Interviewer: The target is a helix-turn-helix protein from Pseudonocardiaceae: MTVRLRVHVFDRMARAAGFRSDFQVAAAMGVNRSTVKRVKDGKLRPGPAFIGGALTALAPKKFEELFQVVDQERTE

The starting antibody Fv, numbered sequentially along each chain, is: VH: QVQLQQSGGGLVQPGGSMKIFCAASGFTKRIPFMDWVRQSPEKGLEWVAEIFSFPTRTETYYAESVKGRFTITRDDSKSRMSLQMNSLRAEDTGIYYCSGILGEEEYWGQGTTVTVSS VL: DIQLTQTPLSLPVSLGDQASISCRSSQSLKESDDTYNLHWYLQKPGQSPKLLIYKASNRASGVPDRFSGSGSGTDFTLKISSVEAEDLGVYFCSQDLERITFGGGTKLEIK

This is the structural model for those sequences.
């Protein structure tokens, strides 16, 4: 089991919070911009720093708004 | 009504100091990133500094031309951002705007003129 | 820094004319979500800049539909289908893919 970012929701919530770019979102999350780009591109799984940063900066009502729990052997 | 209201500015001699302010009023949420942008006939619009404050972390960013001389600060209890400008030079002359984005709306202050002249 | 080059620098028009302003960036402004971090502003005389178009093609709130933005990669265009007196002023493009930078401006003025 792993998690994937709901990229459309992430982008919508970042814009609503006033972050105009991946650079600003990454700064708000305390992670590198390249990490945000790679997670959004599906080239990197969200790690603890990314997950904690996103929950703090974007403040979703619940984890599942922003992340999807998926079977590690199937990707969607 | 929602607006960014600027204050400060005026005439200062080269090498002098000045502080300008940008107050946010009527906003229901805090603006996470706030910027100073200046305008002069020679350079047009030029980004100067940005401050991020959210939630317990503050980060600041400066244009190379002002680094070490300008300090951006933010007081969320007063909904106010400031720019302390030291060692001012003639090329710092211009109209200084504050700006920020909240949701899909972008806000700009009315502008504050800083004139550095002997 | 990403450089933005606007053309023309001055654009004289008659009211009712179509106007077209170009902005070219030194590198692609594409974000990972396939949007472009290129924005257009109008500054009327004596006023602060006001956002017209964000993310290359989206009109800001309250902006008339005679304004449209297009482009991709490094080449972007702002069009005004029928210029009105209230449209006169200086148009700037900006990018915030990285550190914010602005184009040099295009002055839209009456012939």
């Amino acid at each position: 089991m792993t998690v994937r970012l709901r990229v459309h929701v992430f982008d919508r919530m970042a814009r609503a919070a006033g972050f105009r770019s991946d650079f600003q979102v990454a700064a708000a999350m305390g992670v590198n911009r390249s990490t945000v780009k790679r997670v959004k591109d599906g080239k990197l799984r969200p790690g603890p720093a990314f997950i904690g940063g996103a929950l703090t900066a974007l403040a979703p009502k619940k984890f599942e708004e922003l992340f999807q729990v998926v079977d590690q052997e199937r990707t969607e | 009504q929602v607006q960014l209201q600027q204050s400060g500015g005026g005439l200062v001699q080269p090498g002098g100091s000045m502080k300008i302010f940008c107050a946010a009023s009527g906003f229901t949420k805090r603006i996470p990133f706030m910027d100073w942008v200046r305008q002069s006939p020679e350079k047009g619009l030029e980004w100067v500094a940005e401050i991020f404050s959210f939630p317990t972390r503050t980060e600041t960013y400066y244009a190379e031309s002002v680094k070490g001389r300008f300090t951006i600060t933010r007081d969320d209890s007063k909904s106010r951002m400031s720019l302390q400008m030291n060692s001012l030079r003639a090329e710092d002359t211009g109209i200084y705007y504050c700006s920020g984005i909240l949701g899909e709306e972008e806000y700009w202050g009315q502008g504050t003129t800083v004139t550095v002249s002997s | 820094d990403i450089q933005l080059t606007q053309t023309p620098l001055s654009l004289p028009v008659s009211l009712g004319d179509q106007a077209s302003i170009s902005c070219r960036s030194s590198q692609s402004l594409k974000e990972s979500d396939d949007t472009y971090n290129l924005h257009w502003y109008l500054q009327k005389p004596g006023q602060s800049p006001k956002l017209l178009i964000y993310k290359a093609s989206n009109r800001a709130s309250g902006v008339p539909d005679r304004f449209s933005g297009s482009g991709s990669g490094t080449d972007f265009t702002l069009k005004i289908s029928s210029v009105e007196a209230e449209d006169l002023g200086v148009y700037f493009c900006s990018q915030d893919l990285e550190r914010i930078t602005f184009g040099g401006g295009t002055k839209l003025e009456i012939k």

Designer: All structures and binding outcomes here are computer predictions, not measurements.

Interviewer: Could heavy E104->Y, in CDR-H3, weaken the interaction with the target?

Designer: Unlikely; it should stay similar. The glutamate only grazes target R15, while tyrosine rests against it. That extra contact brings no clear benefit, so the starting design remains our template, the best so far.

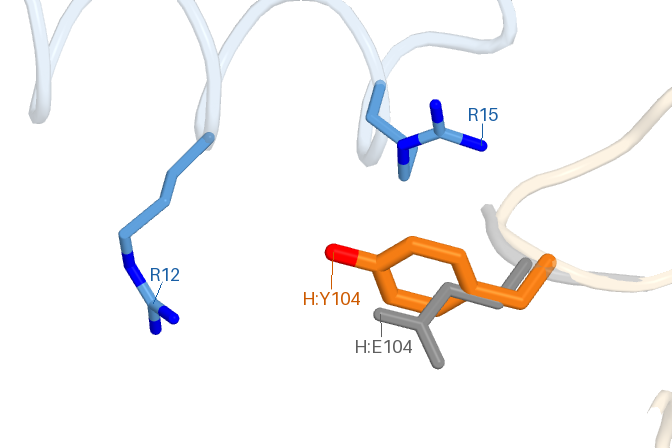
Heavy E104->Y near target R12 and R15, with the old side chain gray, the new one orange and target residues blue. Dashes in these pictures mark polar contacts in a single prediction; the text counts only contacts that most of the models share.

Interviewer: What's light K55->E, in CDR-L2, likely to do to binding?

Designer: Likely diminish it. The lysine lies at the fringe of target R20, so an acid might seem suitable. But the variant has no reliable pose, leaving the cause unclear. Lysine stays.

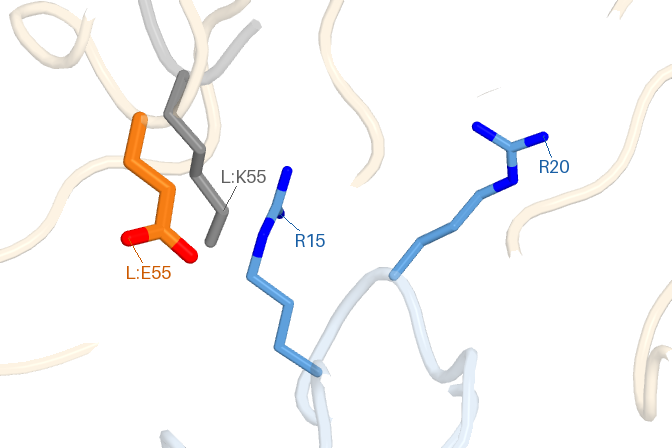
Light K55->E with target R15 and R20.

Interviewer: Could heavy E104->G cost the binder some of its grip?

Designer: No, the predicted grip tightens greatly. Where glutamate brushed target R15, glycine makes a backbone-to-backbone hydrogen bond with it. Light Y54 also settles against R15, though light S32 and D96 lose hydrogen bonds to target D22 and S21. Since tyrosine removed the charge without helping, glycine's small size and flexibility probably let the loop approach this helix. This becomes the template.

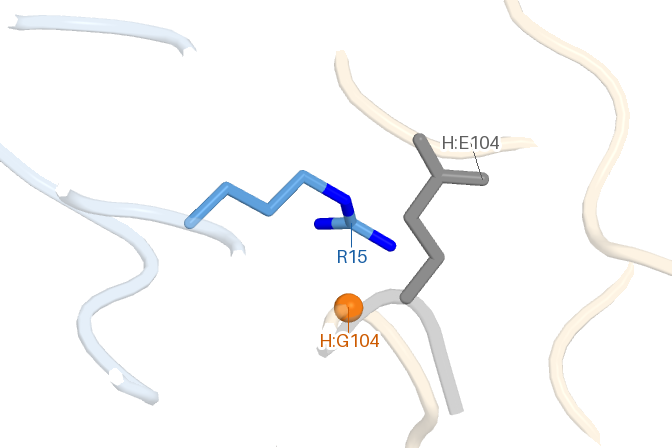
Heavy E104->G with target R15.

Interviewer: Could light D33->E, in CDR-L1, weaken the interaction?

Designer: Unlikely; it should strengthen it. The aspartate sits near another negative charge, target D41. Glutamate has no lasting contact here, and heavy I101 now reaches target R15. The longer side chain may let the charge turn away from D41. We carry it forward.

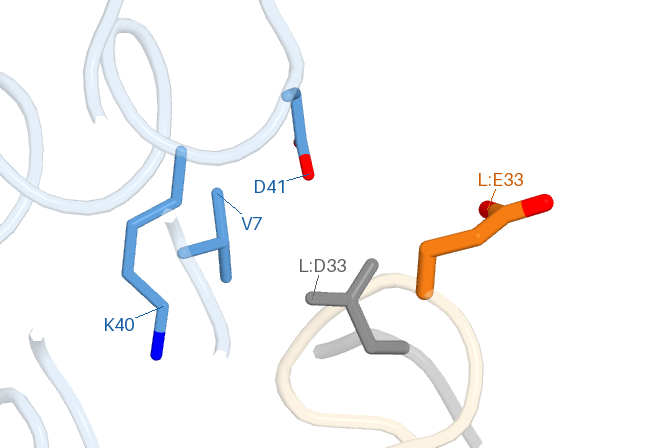
Light D33->E with target V7, K40 and D41.

Interviewer: What's light I100->R, in CDR-L3, likely to do to binding?

Designer: Probably reduce it. Isoleucine makes no consistent contact, whereas arginine puts a positive charge near target R20. Repulsion is the plausible cause, and we keep isoleucine.

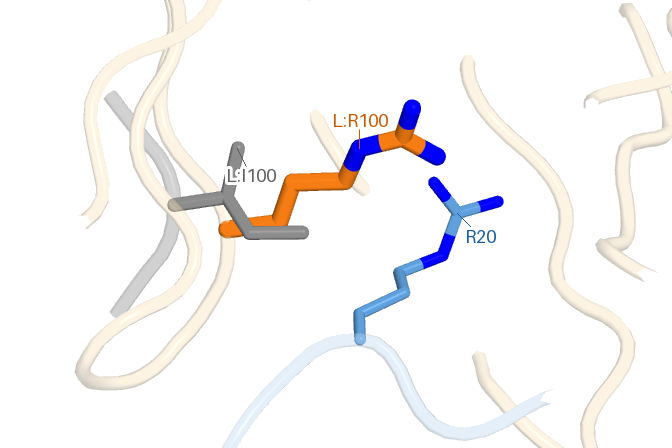
Light I100->R with target R20.

Interviewer: Could light L97->A, in the same loop, loosen the grip?

Designer: Yes, it is expected to loosen. Leucine's backbone hydrogen bond to target R33 disappears. Light E31 also loses its bond to target D22, and light D96 shifts its packing from target R20 to S21. A larger side chain may hold the loop in position, so leucine stays.

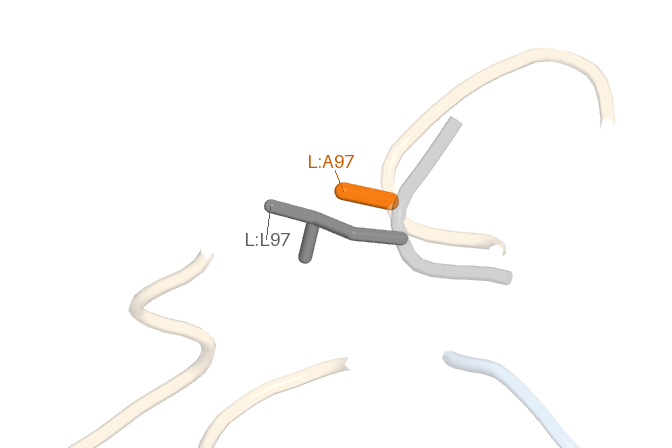
Close-up of light L97->A, with no target residue near enough to draw.

Interviewer: Could heavy R57->K, in CDR-H2, weaken the interaction?

Designer: Unlikely; it should be much the same. Both side chains donate a hydrogen bond to the backbone of target A27, so either long, basic residue seems adequate. The template is unchanged.

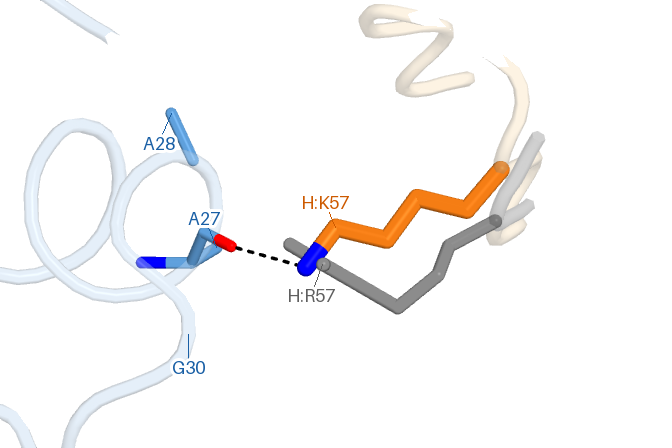
Heavy R57->K with target A27, A28 and G30.

Interviewer: What's light L97->F likely to do to binding?

Designer: Likely nothing. Phenylalanine preserves the backbone bond to target R33 and leans on that residue, while light R99 meets target F23. Taken with alanine, this suggests that bulk matters but leucine supplies enough. We retain leucine.

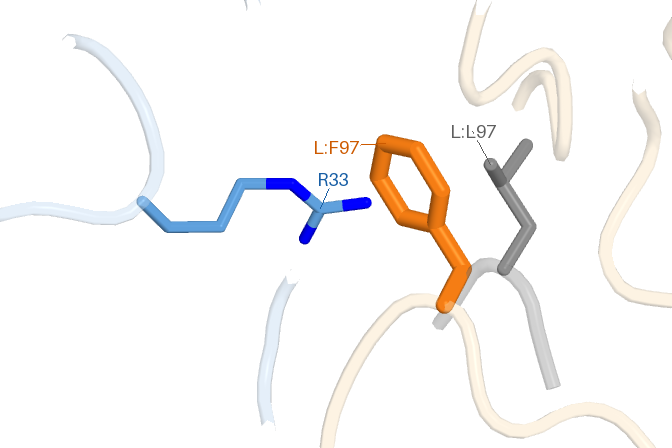
Light L97->F with target R33.

Interviewer: Could heavy F54->S, in CDR-H2, cost some grip?

Designer: No, the modelled grip stays about as before. Serine gives up the ring's packing against target A28 and A57, and heavy F52 leaves target A27. Those hydrophobic contacts apparently contribute little. The template stands.

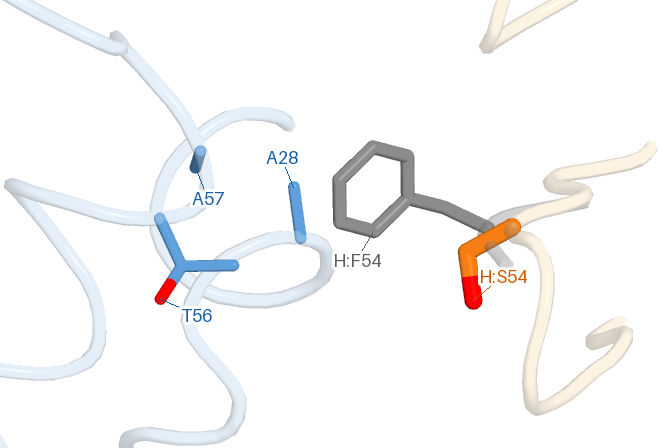
Heavy F54->S with target A28, T56 and A57.

Interviewer: Could heavy L102->S, in CDR-H3, weaken the interaction?

Designer: Probably not; it should stay similar. Leucine only skims target A16, A17 and G18. Serine holds no contact, and heavy I101 slips off target R15. This side chain seems peripheral, and we leave it as leucine.

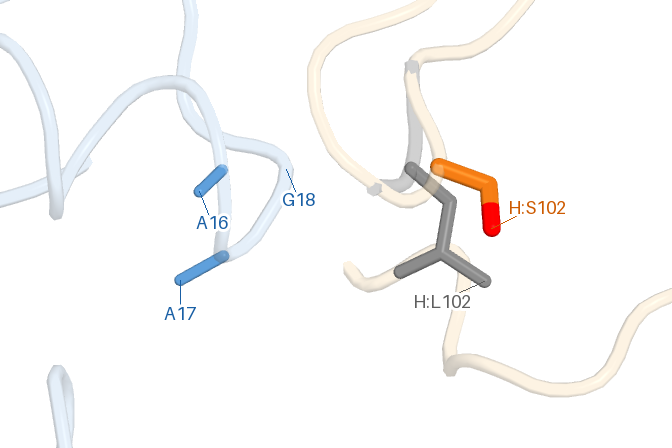
Heavy L102->S with target A16, A17 and G18.

Interviewer: What's its neighbor, heavy I101->Y, likely to do to binding?

Designer: Likely enhance it. Isoleucine touches target R15 and G18; tyrosine extends across F19 and R20 too. A flat aromatic ring plausibly suits this loop, with its exposed glycine and nearby arginines. Light K55 gains a hydrogen bond to R20's backbone, although light D96 stops packing on R20. Tyrosine joins the template.

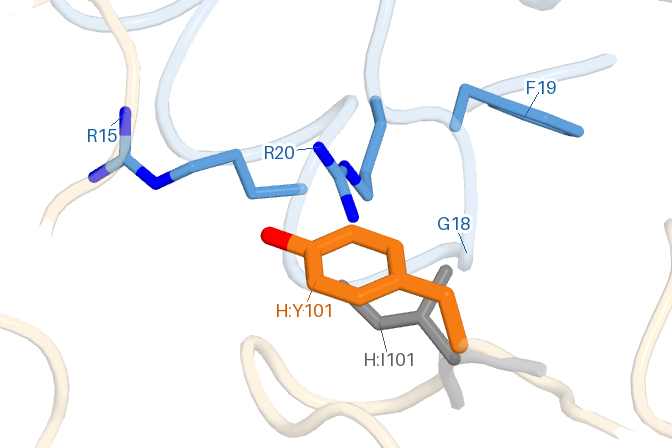
Heavy I101->Y with target R15, G18, F19 and R20.

Interviewer: Could light E31->W, in CDR-L1, cost some grip?

Designer: Yes, the predicted grip loosens sharply. Despite their matching charges, glutamate nestles against target D22 and hydrogen-bonds to its backbone. Tryptophan yields no dependable pose, so I can only infer that losing the bond or adding bulk hurts. Glutamate stays.

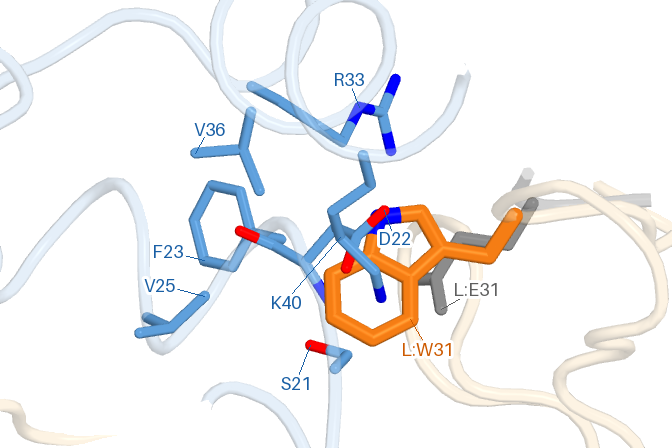
Light E31->W laid onto the earlier design's pose, with target S21, D22, F23, V25, R33, V36 and K40.

Interviewer: Could light N37->T, also in CDR-L1, weaken the interaction?

Designer: Unlikely; I expect little difference. Asparagine hardly reaches target S21, and threonine has no stable contact. Heavy R57 gains a bond to target A28's backbone while light K55 loses its bond to target R20. We keep the template.

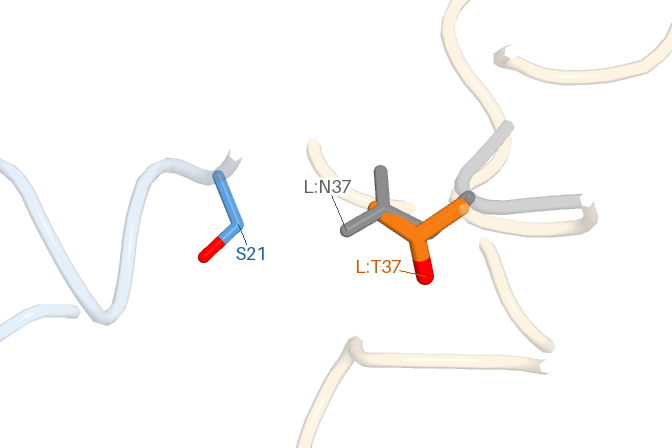
Light N37->T with target S21.

Interviewer: What's heavy Y101->W likely to do to binding?

Designer: Likely diminish it severely. Tryptophan still covers target R15, G18 and R20, and even hydrogen-bonds to R15's backbone. But contact with target F19 goes, as does light K55's bond to R20. The larger ring system probably fits this loop poorly, so tyrosine remains.

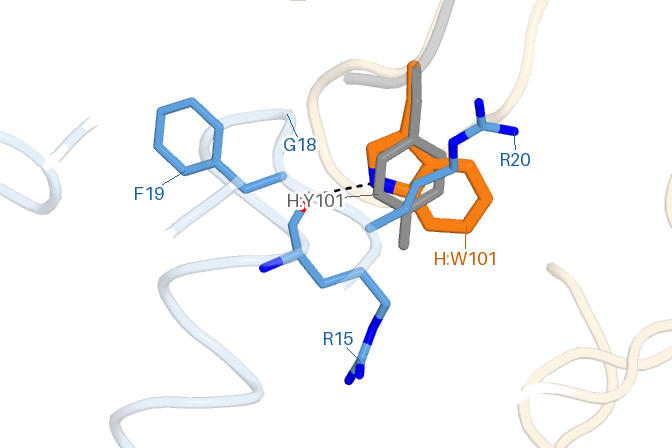
Heavy Y101->W with target R15, G18, F19 and R20.

Interviewer: Could heavy G103->N, in CDR-H3, loosen the grip?

Designer: No, it should hold about level. Both residues bond backbone to backbone with target A16, which needs no particular side-chain group. Heavy R57 adds a bond to target A28, without evident benefit. Glycine stays.

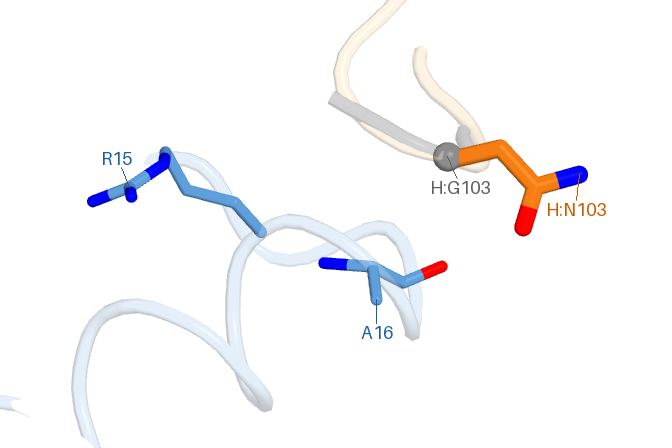
Heavy G103->N with target R15 and A16.

Interviewer: Could heavy F33->L, in CDR-H1, weaken the interaction?

Designer: Yes, it likely weakens it a great deal. Phenylalanine lies against target F19 and Q24, but leucine reaches only Q24. Heavy E50 also loses its hydrogen bond to Q24, and heavy Y61 leaves target F23. The ring seems to anchor this patch, so we keep it.

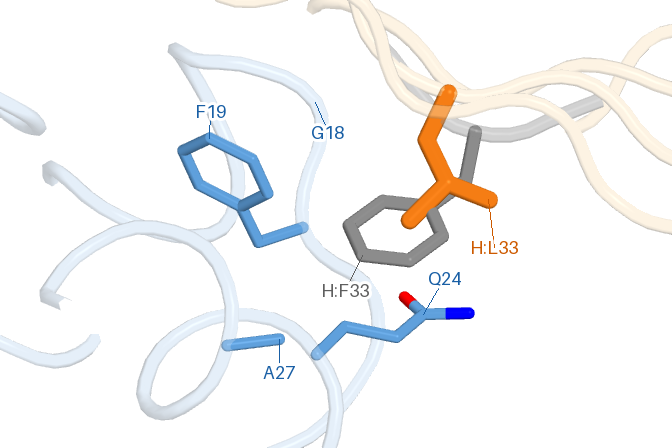
Heavy F33->L with target G18, F19, Q24 and A27.

Interviewer: What's light K30->E, in CDR-L1, likely to do to binding?

Designer: Likely improve it. Lysine has no regular partner, while glutamate just reaches target R33 and K37. Both are positive, so the reversed charge probably attracts them even without a salt bridge. Light L97 and R99 gain packing on target R33 and F23, while heavy F52 and Y61 lose theirs on target A27 and F23. This is the new template.

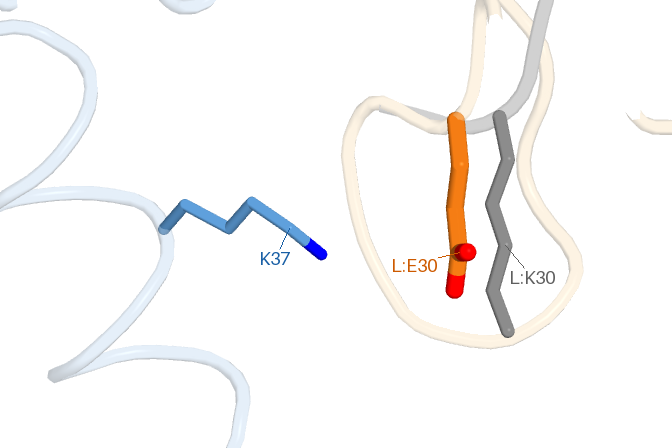
Light K30->E with target K37.

Interviewer: Could heavy E50->F, at the base of CDR-H2, cost some grip?

Designer: Yes, the computed grip slackens. Glutamate hydrogen-bonds to target Q24; phenylalanine trades that for packing on target F23, and light E33 comes near the like-charged target D41. Q24's amide apparently needs a polar partner, so glutamate stays.

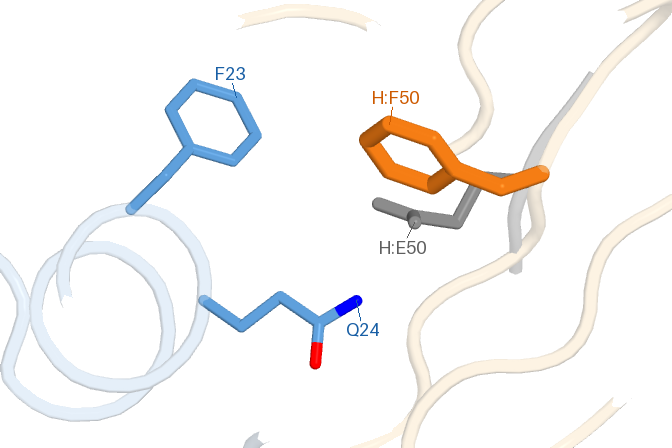
Heavy E50->F with target F23 and Q24.

Interviewer: Which design comes out best overall?

Designer: The one combining heavy E104->G and I101->Y with light D33->E and K30->E. It is predicted to bind far better than the start, with a confidently modelled interface: VH: QVQLQQSGGGLVQPGGSMKIFCAASGFTKRIPFMDWVRQSPEKGLEWVAEIFSFPTRTETYYAESVKGRFTITRDDSKSRMSLQMNSLRAEDTGIYYCSGYLGGEEYWGQGTTVTVSS VL: DIQLTQTPLSLPVSLGDQASISCRSSQSLEESEDTYNLHWYLQKPGQSPKLLIYKASNRASGVPDRFSGSGSGTDFTLKISSVEAEDLGVYFCSQDLERITFGGGTKLEIK

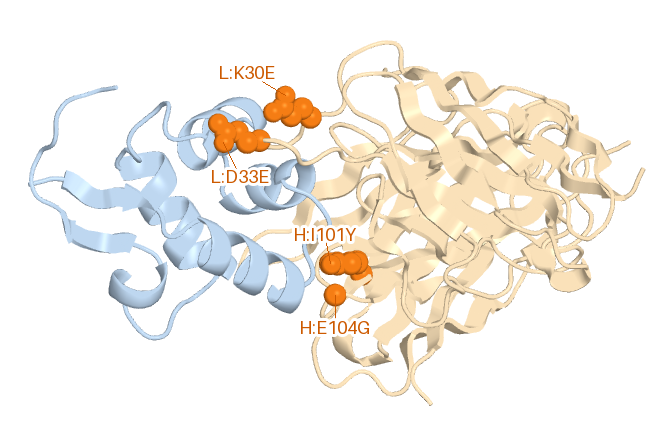
The final complex, target pale blue and binder pale orange, with side chains that differ from the start as orange spheres.

Interviewer: What does this target want from a binder?

Designer: The predictions favor well-fitted aromatic rings around the target's G18 to R20 loop: tyrosine at heavy 101 and phenylalanine at heavy 33, both touching F19. They favor glycine at heavy 104, whose backbone meets target R15, and hydrogen bonds from heavy E50 to target Q24 and from light E31 to target D22's backbone.

Acids suit the target's basic patches: light E30 lies toward R33 and K37, while light E98 and heavy E106 form salt bridges with R33 and R20. Light 97 appears to need a bulky hydrophobic side chain, and light 33 prefers glutamate to aspartate near target D41. Heavy 54, 57, 102 and 103 and light 37 tolerate the substitutions tried.

The predictions argue against tryptophan at heavy 101 or light 31, shrinking heavy F33 or light L97, a hydrophobic ring at heavy 50, and arginine at light 100 beside target R20. Charge matching alone is no guarantee, since glutamate at light 55 also fares worse.